Interviewer: What chemical problem does this site pose?

Designer: The target is a Gammaproteobacteria protein containing an antitoxin Xre/MbcA/ParS-like toxin-binding domain. Its site mixes leucines and aromatic rings with polar groups, so a binder has to cover greasy surface without stranding atoms that need hydrogen bonds. Every binding verdict here comes from a predicted score, and the structures too are computed rather than measured.

Interviewer: The target sequence is: MRTTSEKTVKQRMILAKAVLAAAERLGLTQDQLALILSIDSVKTLTSLELDPTSKQGELALTLIRITISLDALTGGDTAWMQHFMKLPNKLTADIPMEQIQNTQGLATILQFVEGLQAKL

The starting minibinder, 82 residues long, is: SIDEELIAAIRKVAFLILAVNPDTEDEFGRDLKRLARELRRLAKKSDDPELRAISRRLVSIAAEFDDPDAFKRARQEFEESL

Predicted starting complex, target first:
Amino acid sequence: MRTTSEKTVKQRMILAKAVLAAAERLGLTQDQLALILSIDSVKTLTSLELDPTSKQGELALTLIRITISLDALTGGDTAWMQHFMKLPNKLTADIPMEQIQNTQGLATILQFVEGLQAKL
Amino acid sequence: SIDEELIAAIRKVAFLILAVNPDTEDEFGRDLKRLARELRRLAKKSDDPELRAISRRLVSIAAEFDDPDAFKRARQEFEESL
């Protein structure tokens, strides 16, 4: 029988793996991902835990939501997802890859992609 | 279904319209032209008047791509309607 602690560890591992996959889909380097999540090193994620209720976990969930929306918008085309991240975007007023490196910009990009997905 | 394929194509063309740089020829501008042609073909198969209307609008915007000033104006109107 699993304890509450074991369920919590599994949930933290799932989040860590999901955000690593999202970063790969978006074309983020490990250093960029660590900066976005406000962690010292991606080795912390590869040690398998990210608490969904922590600030770092909330940032990871936001990045994952951005990735899900971009996946829907591009039909799963990784090249187009990464293209969006790297090019200036008039509607978000900057380059999305640069914007997601702080919390306010991350929220701005989330609002943009989820809003566009909802309207289309 | 045809309408599911059409919705996916609408989303892809709309996303490209918002993402491409009309001042620079690149692979994404060529992809916009190609995907707009496919969108037009799919839209003709749909009986849904709203999907057909948005498809015609997006195809019309994509057709302006080689005139950057016209494209930017058409895109801005589209952006404001979102």

What happens with A19→M in the binder's first helix and D31→S in its second?

Designer: Predicted binding is improved, and this becomes the working design, the basis for further replacements and comparisons. A19 has no steady contact, whereas methionine reaches the target's W80, F84, L91 and F112. Serine gives up the aspartate's contact with W80. A flexible, nonpolar chain filling a hydrophobic gap is a plausible cause, though the two replacements share the credit.

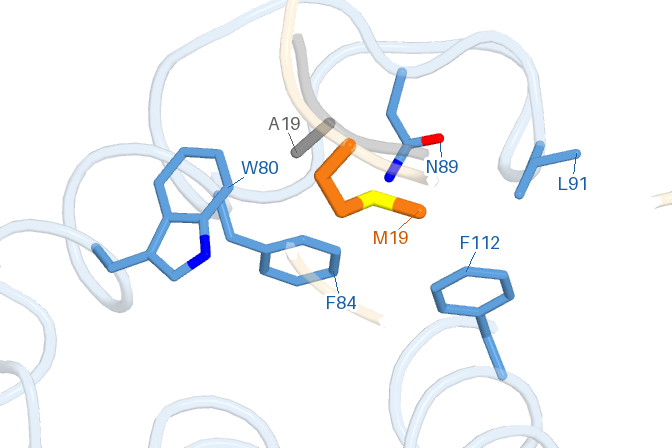
A19→M beside target W80, F84, L91 and F112, with the old side chain gray, the new one orange and target residues blue. Dashes in these pictures mark polar contacts in a single prediction; the description keeps to bonds found in a majority of the models.

Interviewer: And L16→Q, in the first helix?

Designer: The design is far superior by the score, so glutamine is carried forward. Both side chains lie against target W80, but binder S31 now makes a hydrogen bond to that tryptophan. I infer that a neutral, polar neighbour suits the ring and helps it settle beside the serine.

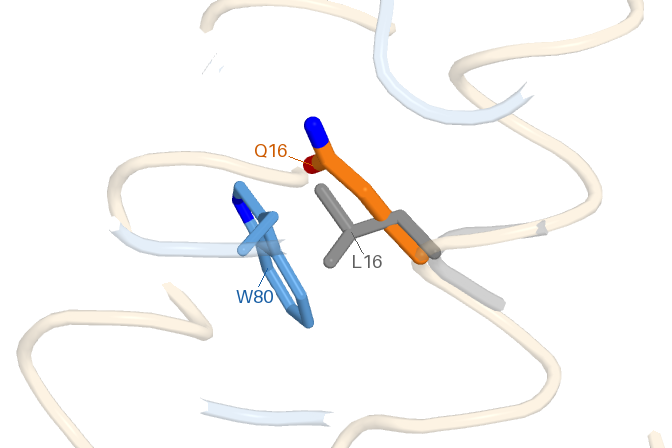
L16→Q beside target W80.

Interviewer: What about L18→F with M19→A, side by side in that helix?

Designer: By the model, that design is much less likely to bind. Position 18 trades target L116 for L91, while alanine at 19 touches target W80 but loses F84 and F112. Both changes probably weaken the hydrophobic fit. The working design keeps L18 and M19.

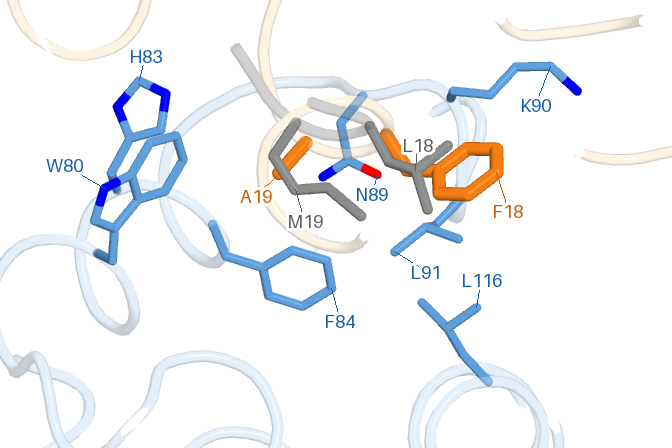
L18→F and M19→A with target W80, F84, L91 and L116.

Interviewer: Suppose we make R11→W in the first helix and E79→W in the fourth?

Designer: They are predicted to destabilize the complex greatly. R11 touches target L73 and L120 and hydrogen-bonds to the L120 backbone; tryptophan meets A72, Q117 and L120 without that bond. Binder position 79 exchanges a salt bridge to target K90 for contact with L91 and F112. The binder shifts, and its F15 leaves target L116, suggesting that the bulky rings disturb the existing fit.

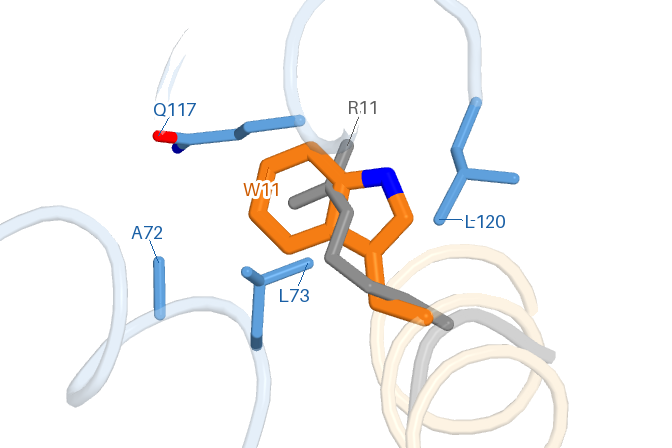
R11→W among target A72, L73, Q117 and L120.

Interviewer: How does F28→D, in the second helix, fare?

Designer: It is inferior by the score. Phenylalanine covers target A79, W80 and H83, while aspartate only grazes the latter two. Binder E25 also loses its hydrogen bond and packing with H83. A short, charged side chain seems a poor substitute for a ring on this aromatic patch.

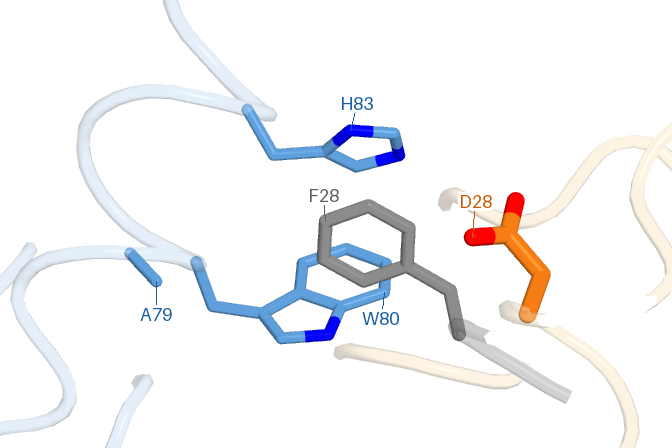
F28→D near target A79, W80 and H83.

Interviewer: And F28→V together with E79→D?

Designer: Predicted binding is reduced. Valine keeps target W80 but misses A79 and H83, so being nonpolar may not suffice there. Aspartate, a carbon shorter than glutamate, loses the salt bridge to target K90 and just brushes L91. Binder R11 loses its hydrogen bond too. Lack of reach could matter at either replaced position.

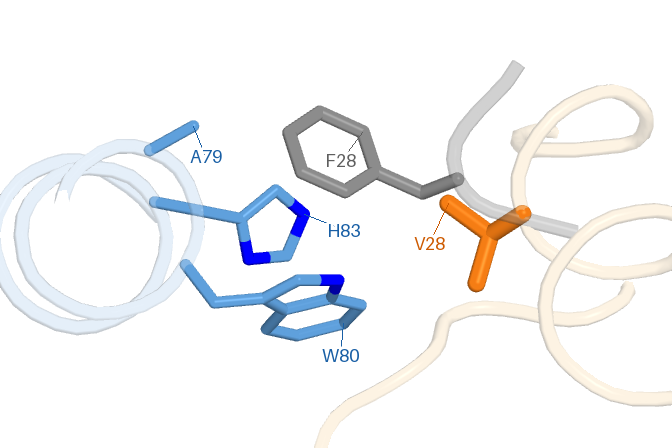
F28→V with target A79, W80 and H83.

Interviewer: What does F15→A do, in the first helix?

Designer: It makes the design far less likely to bind, by the model. F15 sits among target L70, L73, T74, F84 and L116, and alanine retains only L73. The binder moves, and its K12 comes away from target T74 and G75. A new hydrogen bond from binder N21 to the target's P88 backbone does not compensate. I read the ring as a central anchor.

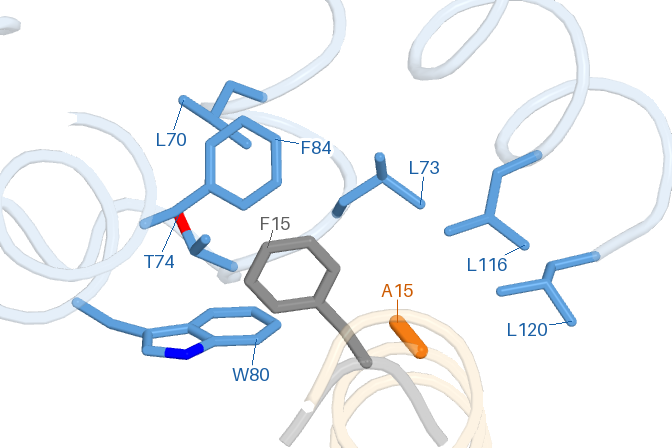
F15→A amid target L70, L73, T74, F84 and L116.

Interviewer: What about L82→F, at the binder's C-terminus?

Designer: That is predicted to destabilize the complex. Leucine rests against target L120, and phenylalanine touches both L120 and K119. However, binder R11 loses its packing against L120, and binder E25 separates from target H83. The larger ring may gain its contact at the expense of others.

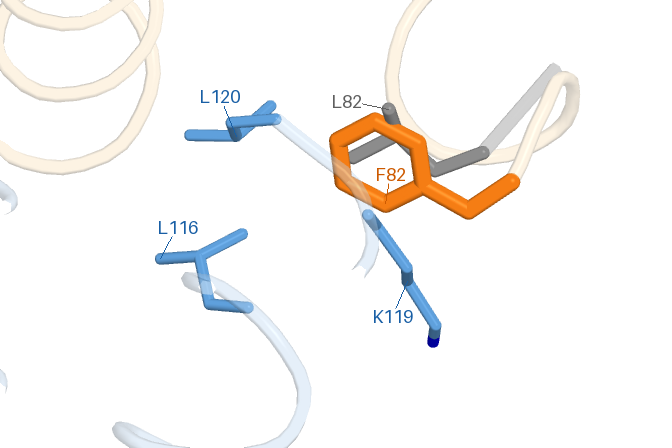
L82→F near target L116, K119 and L120.

Interviewer: How do Q16→D and F28→D behave together?

Designer: Predicted binding is sharply reduced. Both aspartates touch target W80, with D16 hydrogen-bonding to it and D28 to target H83. Yet the phenylalanine's broad coverage is gone, as are the hydrogen bonds from binder E25 and R11. The new bonds probably cannot repay those losses and the cost of drawing charges out of water.

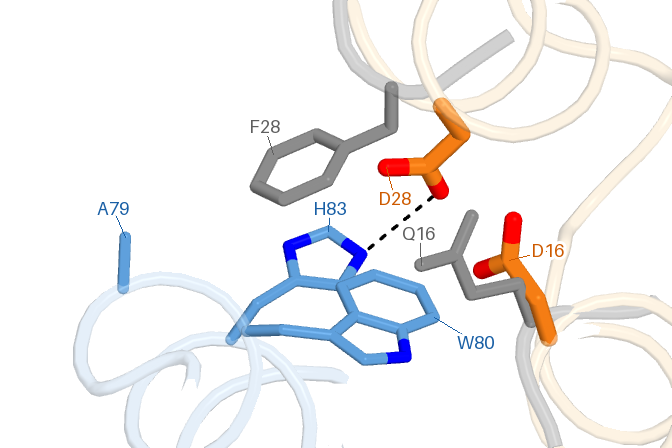
Q16→D and F28→D beside target A79, W80 and H83.

Interviewer: And Q16→W with V20→W, in the loop after the first helix?

Designer: By the score, the pair is far inferior. Glutamine and valine both touch target W80. Tryptophan at 16 still does, but the one at 20 finds no steady partner, and binder E25 loses target H83. The space around W80 may be too tight for so much bulk.

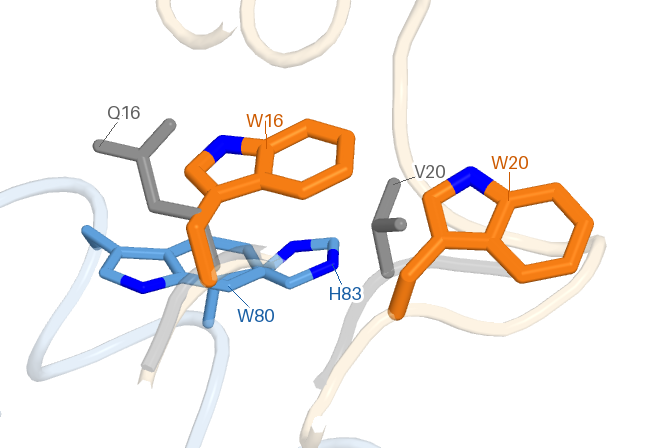
Q16→W and V20→W with target W80 and H83.

Interviewer: What comes of Q76→F and E79→R, both in the binder's fourth helix?

Designer: The model rates this design less likely to bind. Position 76 has no steady target contact before or after. Arginine at 79 touches target L91 but forfeits the salt bridge to K90. Every replacement of E79 loses that bridge and fares worse, which suggests it is useful, although none is made alone.

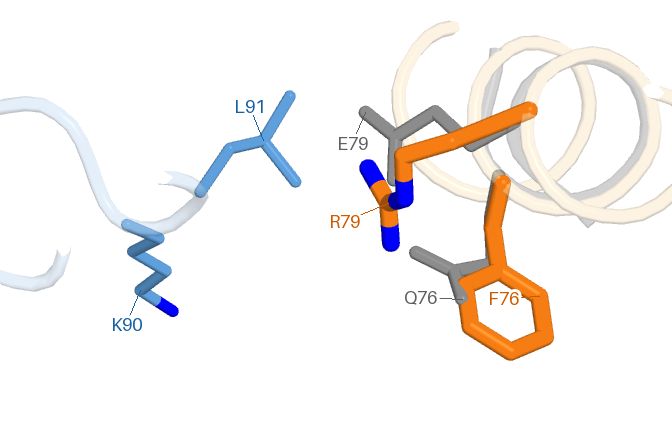
Q76→F and E79→R with target K90 and L91.

Interviewer: What about V20→F by itself?

Designer: It is predicted to destabilize the complex strongly. Valine's contact with target W80 disappears, and phenylalanine makes no lasting contact in return. This isolates position 20, where I infer that a compact side chain tucks into a space that a ring cannot use.

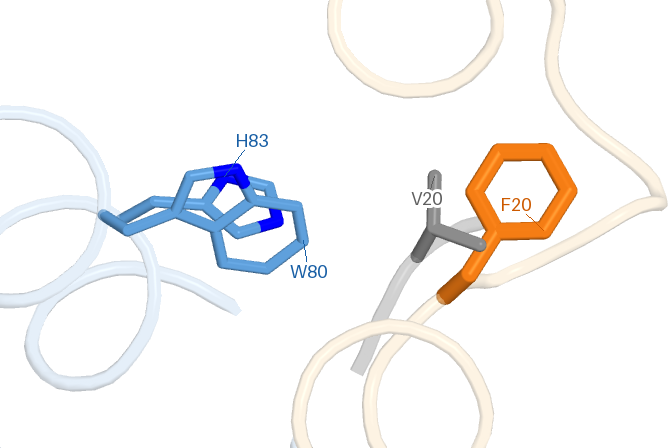
V20→F with target W80 and H83.

Interviewer: And K12→T in the first helix, combined with V20→M?

Designer: Predicted binding is greatly reduced. Lysine lies along target T74 and G75, while the shorter threonine reaches only T74. Methionine preserves contact with target W80, but binder S31 loses its hydrogen bond there. Either lost reach at 12 or an altered fit around the tryptophan could be responsible.

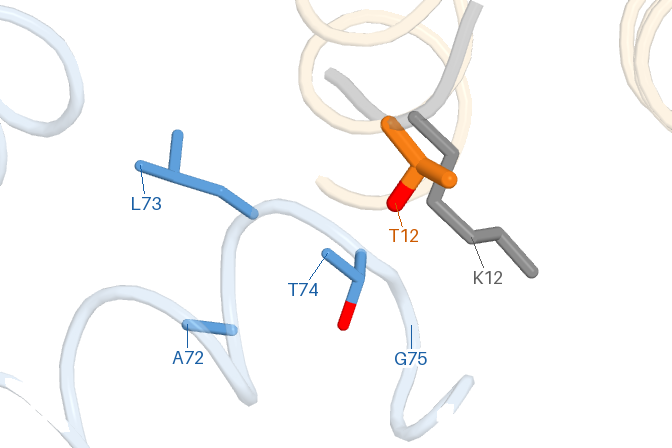
K12→T near target A72, L73, T74 and G75.

Interviewer: What happens with I7→A in the first helix and I54→R in the third?

Designer: The result is superior by the score, and both replacements join the working design. Neither isoleucine has a steady target contact, nor does the new alanine. R54 hydrogen-bonds to the backbone of L120, the target's terminal residue, while binder R11 gives up its own bond there and its contact with target L73. A long, positive side chain plausibly suits this chain end, but its effect cannot be separated from that of A7.

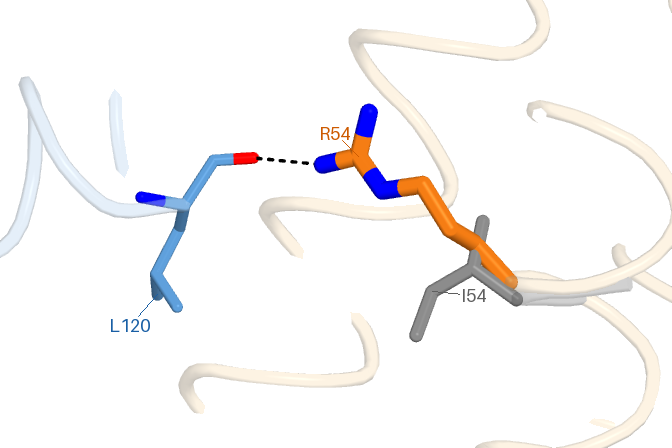
I54→R beside target L120.

Interviewer: From there, what does L18→A do?

Designer: It leaves the design less likely to bind, by the model. Leucine touches target L116 and L120, and alanine reaches neither. Binder R54 also loses its hydrogen bond, so the leucine may help hold the target's tail in position.

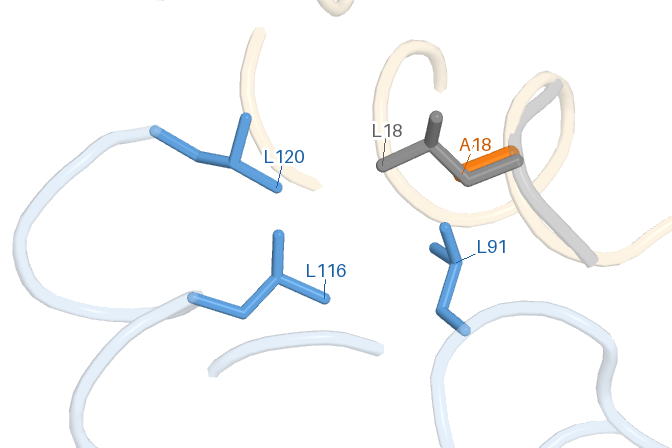
L18→A with target L91, L116 and L120.

Interviewer: And R11→W on its own?

Designer: Predicted binding is much reduced. Arginine here touches target L120; tryptophan keeps that and adds A72 and Q117, while binder E25 loses target H83. The local contacts do not explain so large a drop, but this replacement is unfavorable even with binder E79 intact.

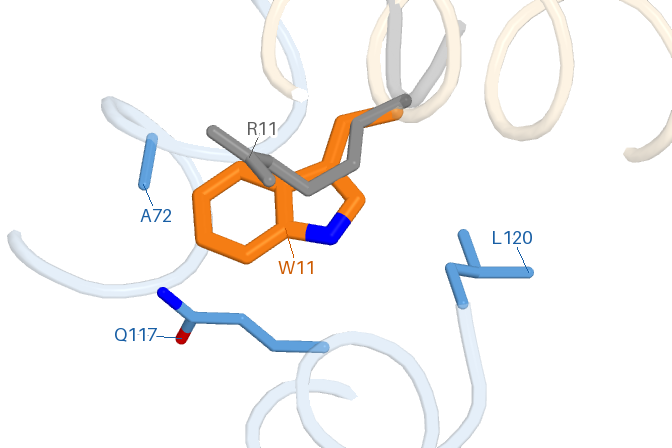
R11→W beside target A72, Q117 and L120.

Interviewer: What about F15→L with E25→D, in the loop before the second helix?

Designer: That design is far inferior by the score. Leucine holds target L73 and T74 but misses L70, F84 and L116. Aspartate loses the glutamate's hydrogen bond and packing with target H83, and binder M19 comes off target F112. Each replacement keeps the general chemistry but seems too short for the job.

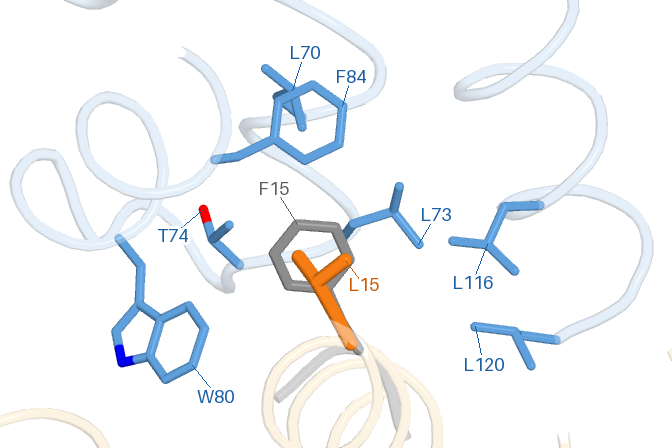
F15→L amid target L70, L73, T74, F84 and L116.

Interviewer: How does Q16→D fare alongside M19→W?

Designer: Together they are predicted to destabilize the complex severely. Tryptophan keeps methionine's partners, target F84 and F112, and adds N89, L91 and L116. Aspartate stays against target W80 and hydrogen-bonds to it. Meanwhile binder L18 loses L116, and binder S31 loses its bond to W80. The big ring may displace its neighbours, or the charge may be costly, as both designs with D16 do poorly.

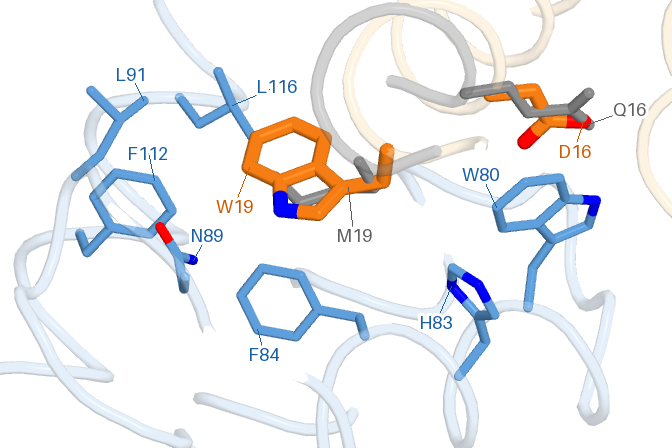
Q16→D and M19→W among target W80, F84, N89, L91, F112 and L116.

Interviewer: And R54→V with L82→D?

Designer: By the model, the design is much less likely to bind. Valine cannot make arginine's hydrogen bond to target L120, and aspartate abandons leucine's packing on that residue, only skimming target K119. Binder S31 also loses its bond to target W80. Both replacements probably loosen the hold on the target's C-terminus.

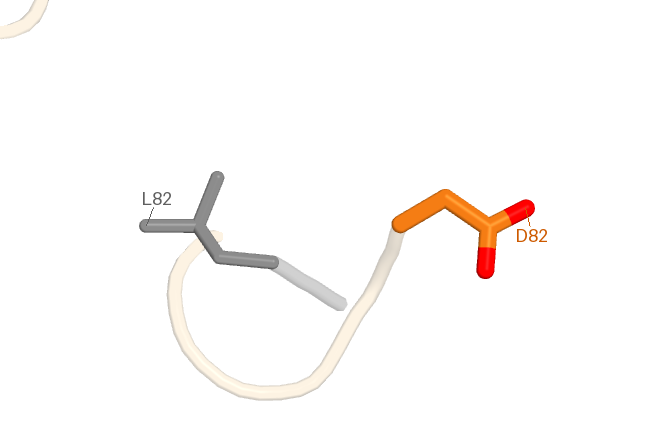
L82→D, with the old binder laid onto the new pose and no target residue close enough to be drawn.

Interviewer: Which design ranks highest overall?

Designer: The one carrying I7→A, L16→Q, A19→M, D31→S and I54→R. It is far superior to the start by the score, and its interface is predicted with confidence.

Its sequence is: SIDEELAAAIRKVAFQILMVNPDTEDEFGRSLKRLARELRRLAKKSDDPELRARSRRLVSIAAEFDDPDAFKRARQEFEESL

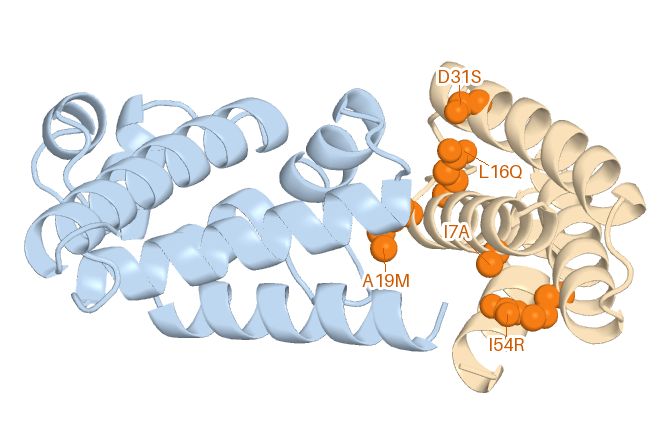
The whole final complex, with the target pale blue, the binder pale orange and the side chains that differ from the start as orange spheres.

Interviewer: So what does this target want from a binder?

Designer: The predictions favor a hydrophobic centre on the binder's first helix: phenylalanine at 15 among target L70, L73, T74, F84 and L116, leucine at 18 against L116 and L120, and flexible methionine at 19 against F84 and F112.

Around target W80 and H83, they favor a mixed rim on the binder, with neutral Q16, compact V20, aromatic F28, and hydrogen bonds from E25 and S31. At target L120, they favor packing from binder R11, A14 and L82, with R54 bonding to the backbone. Binder K12 supplies a long chain across target T74 and G75. Support for positions 12, 19, 25, 31 and 54 comes only from paired replacements, and position 14 is never varied.

The predictions go against shrinking binder positions 15, 18 or 28, placing aspartate beside target W80, and putting aromatic rings at binder positions 11, 20 or 82. They favor side chains sized to their space, since an added contact often comes with losses elsewhere in the interface.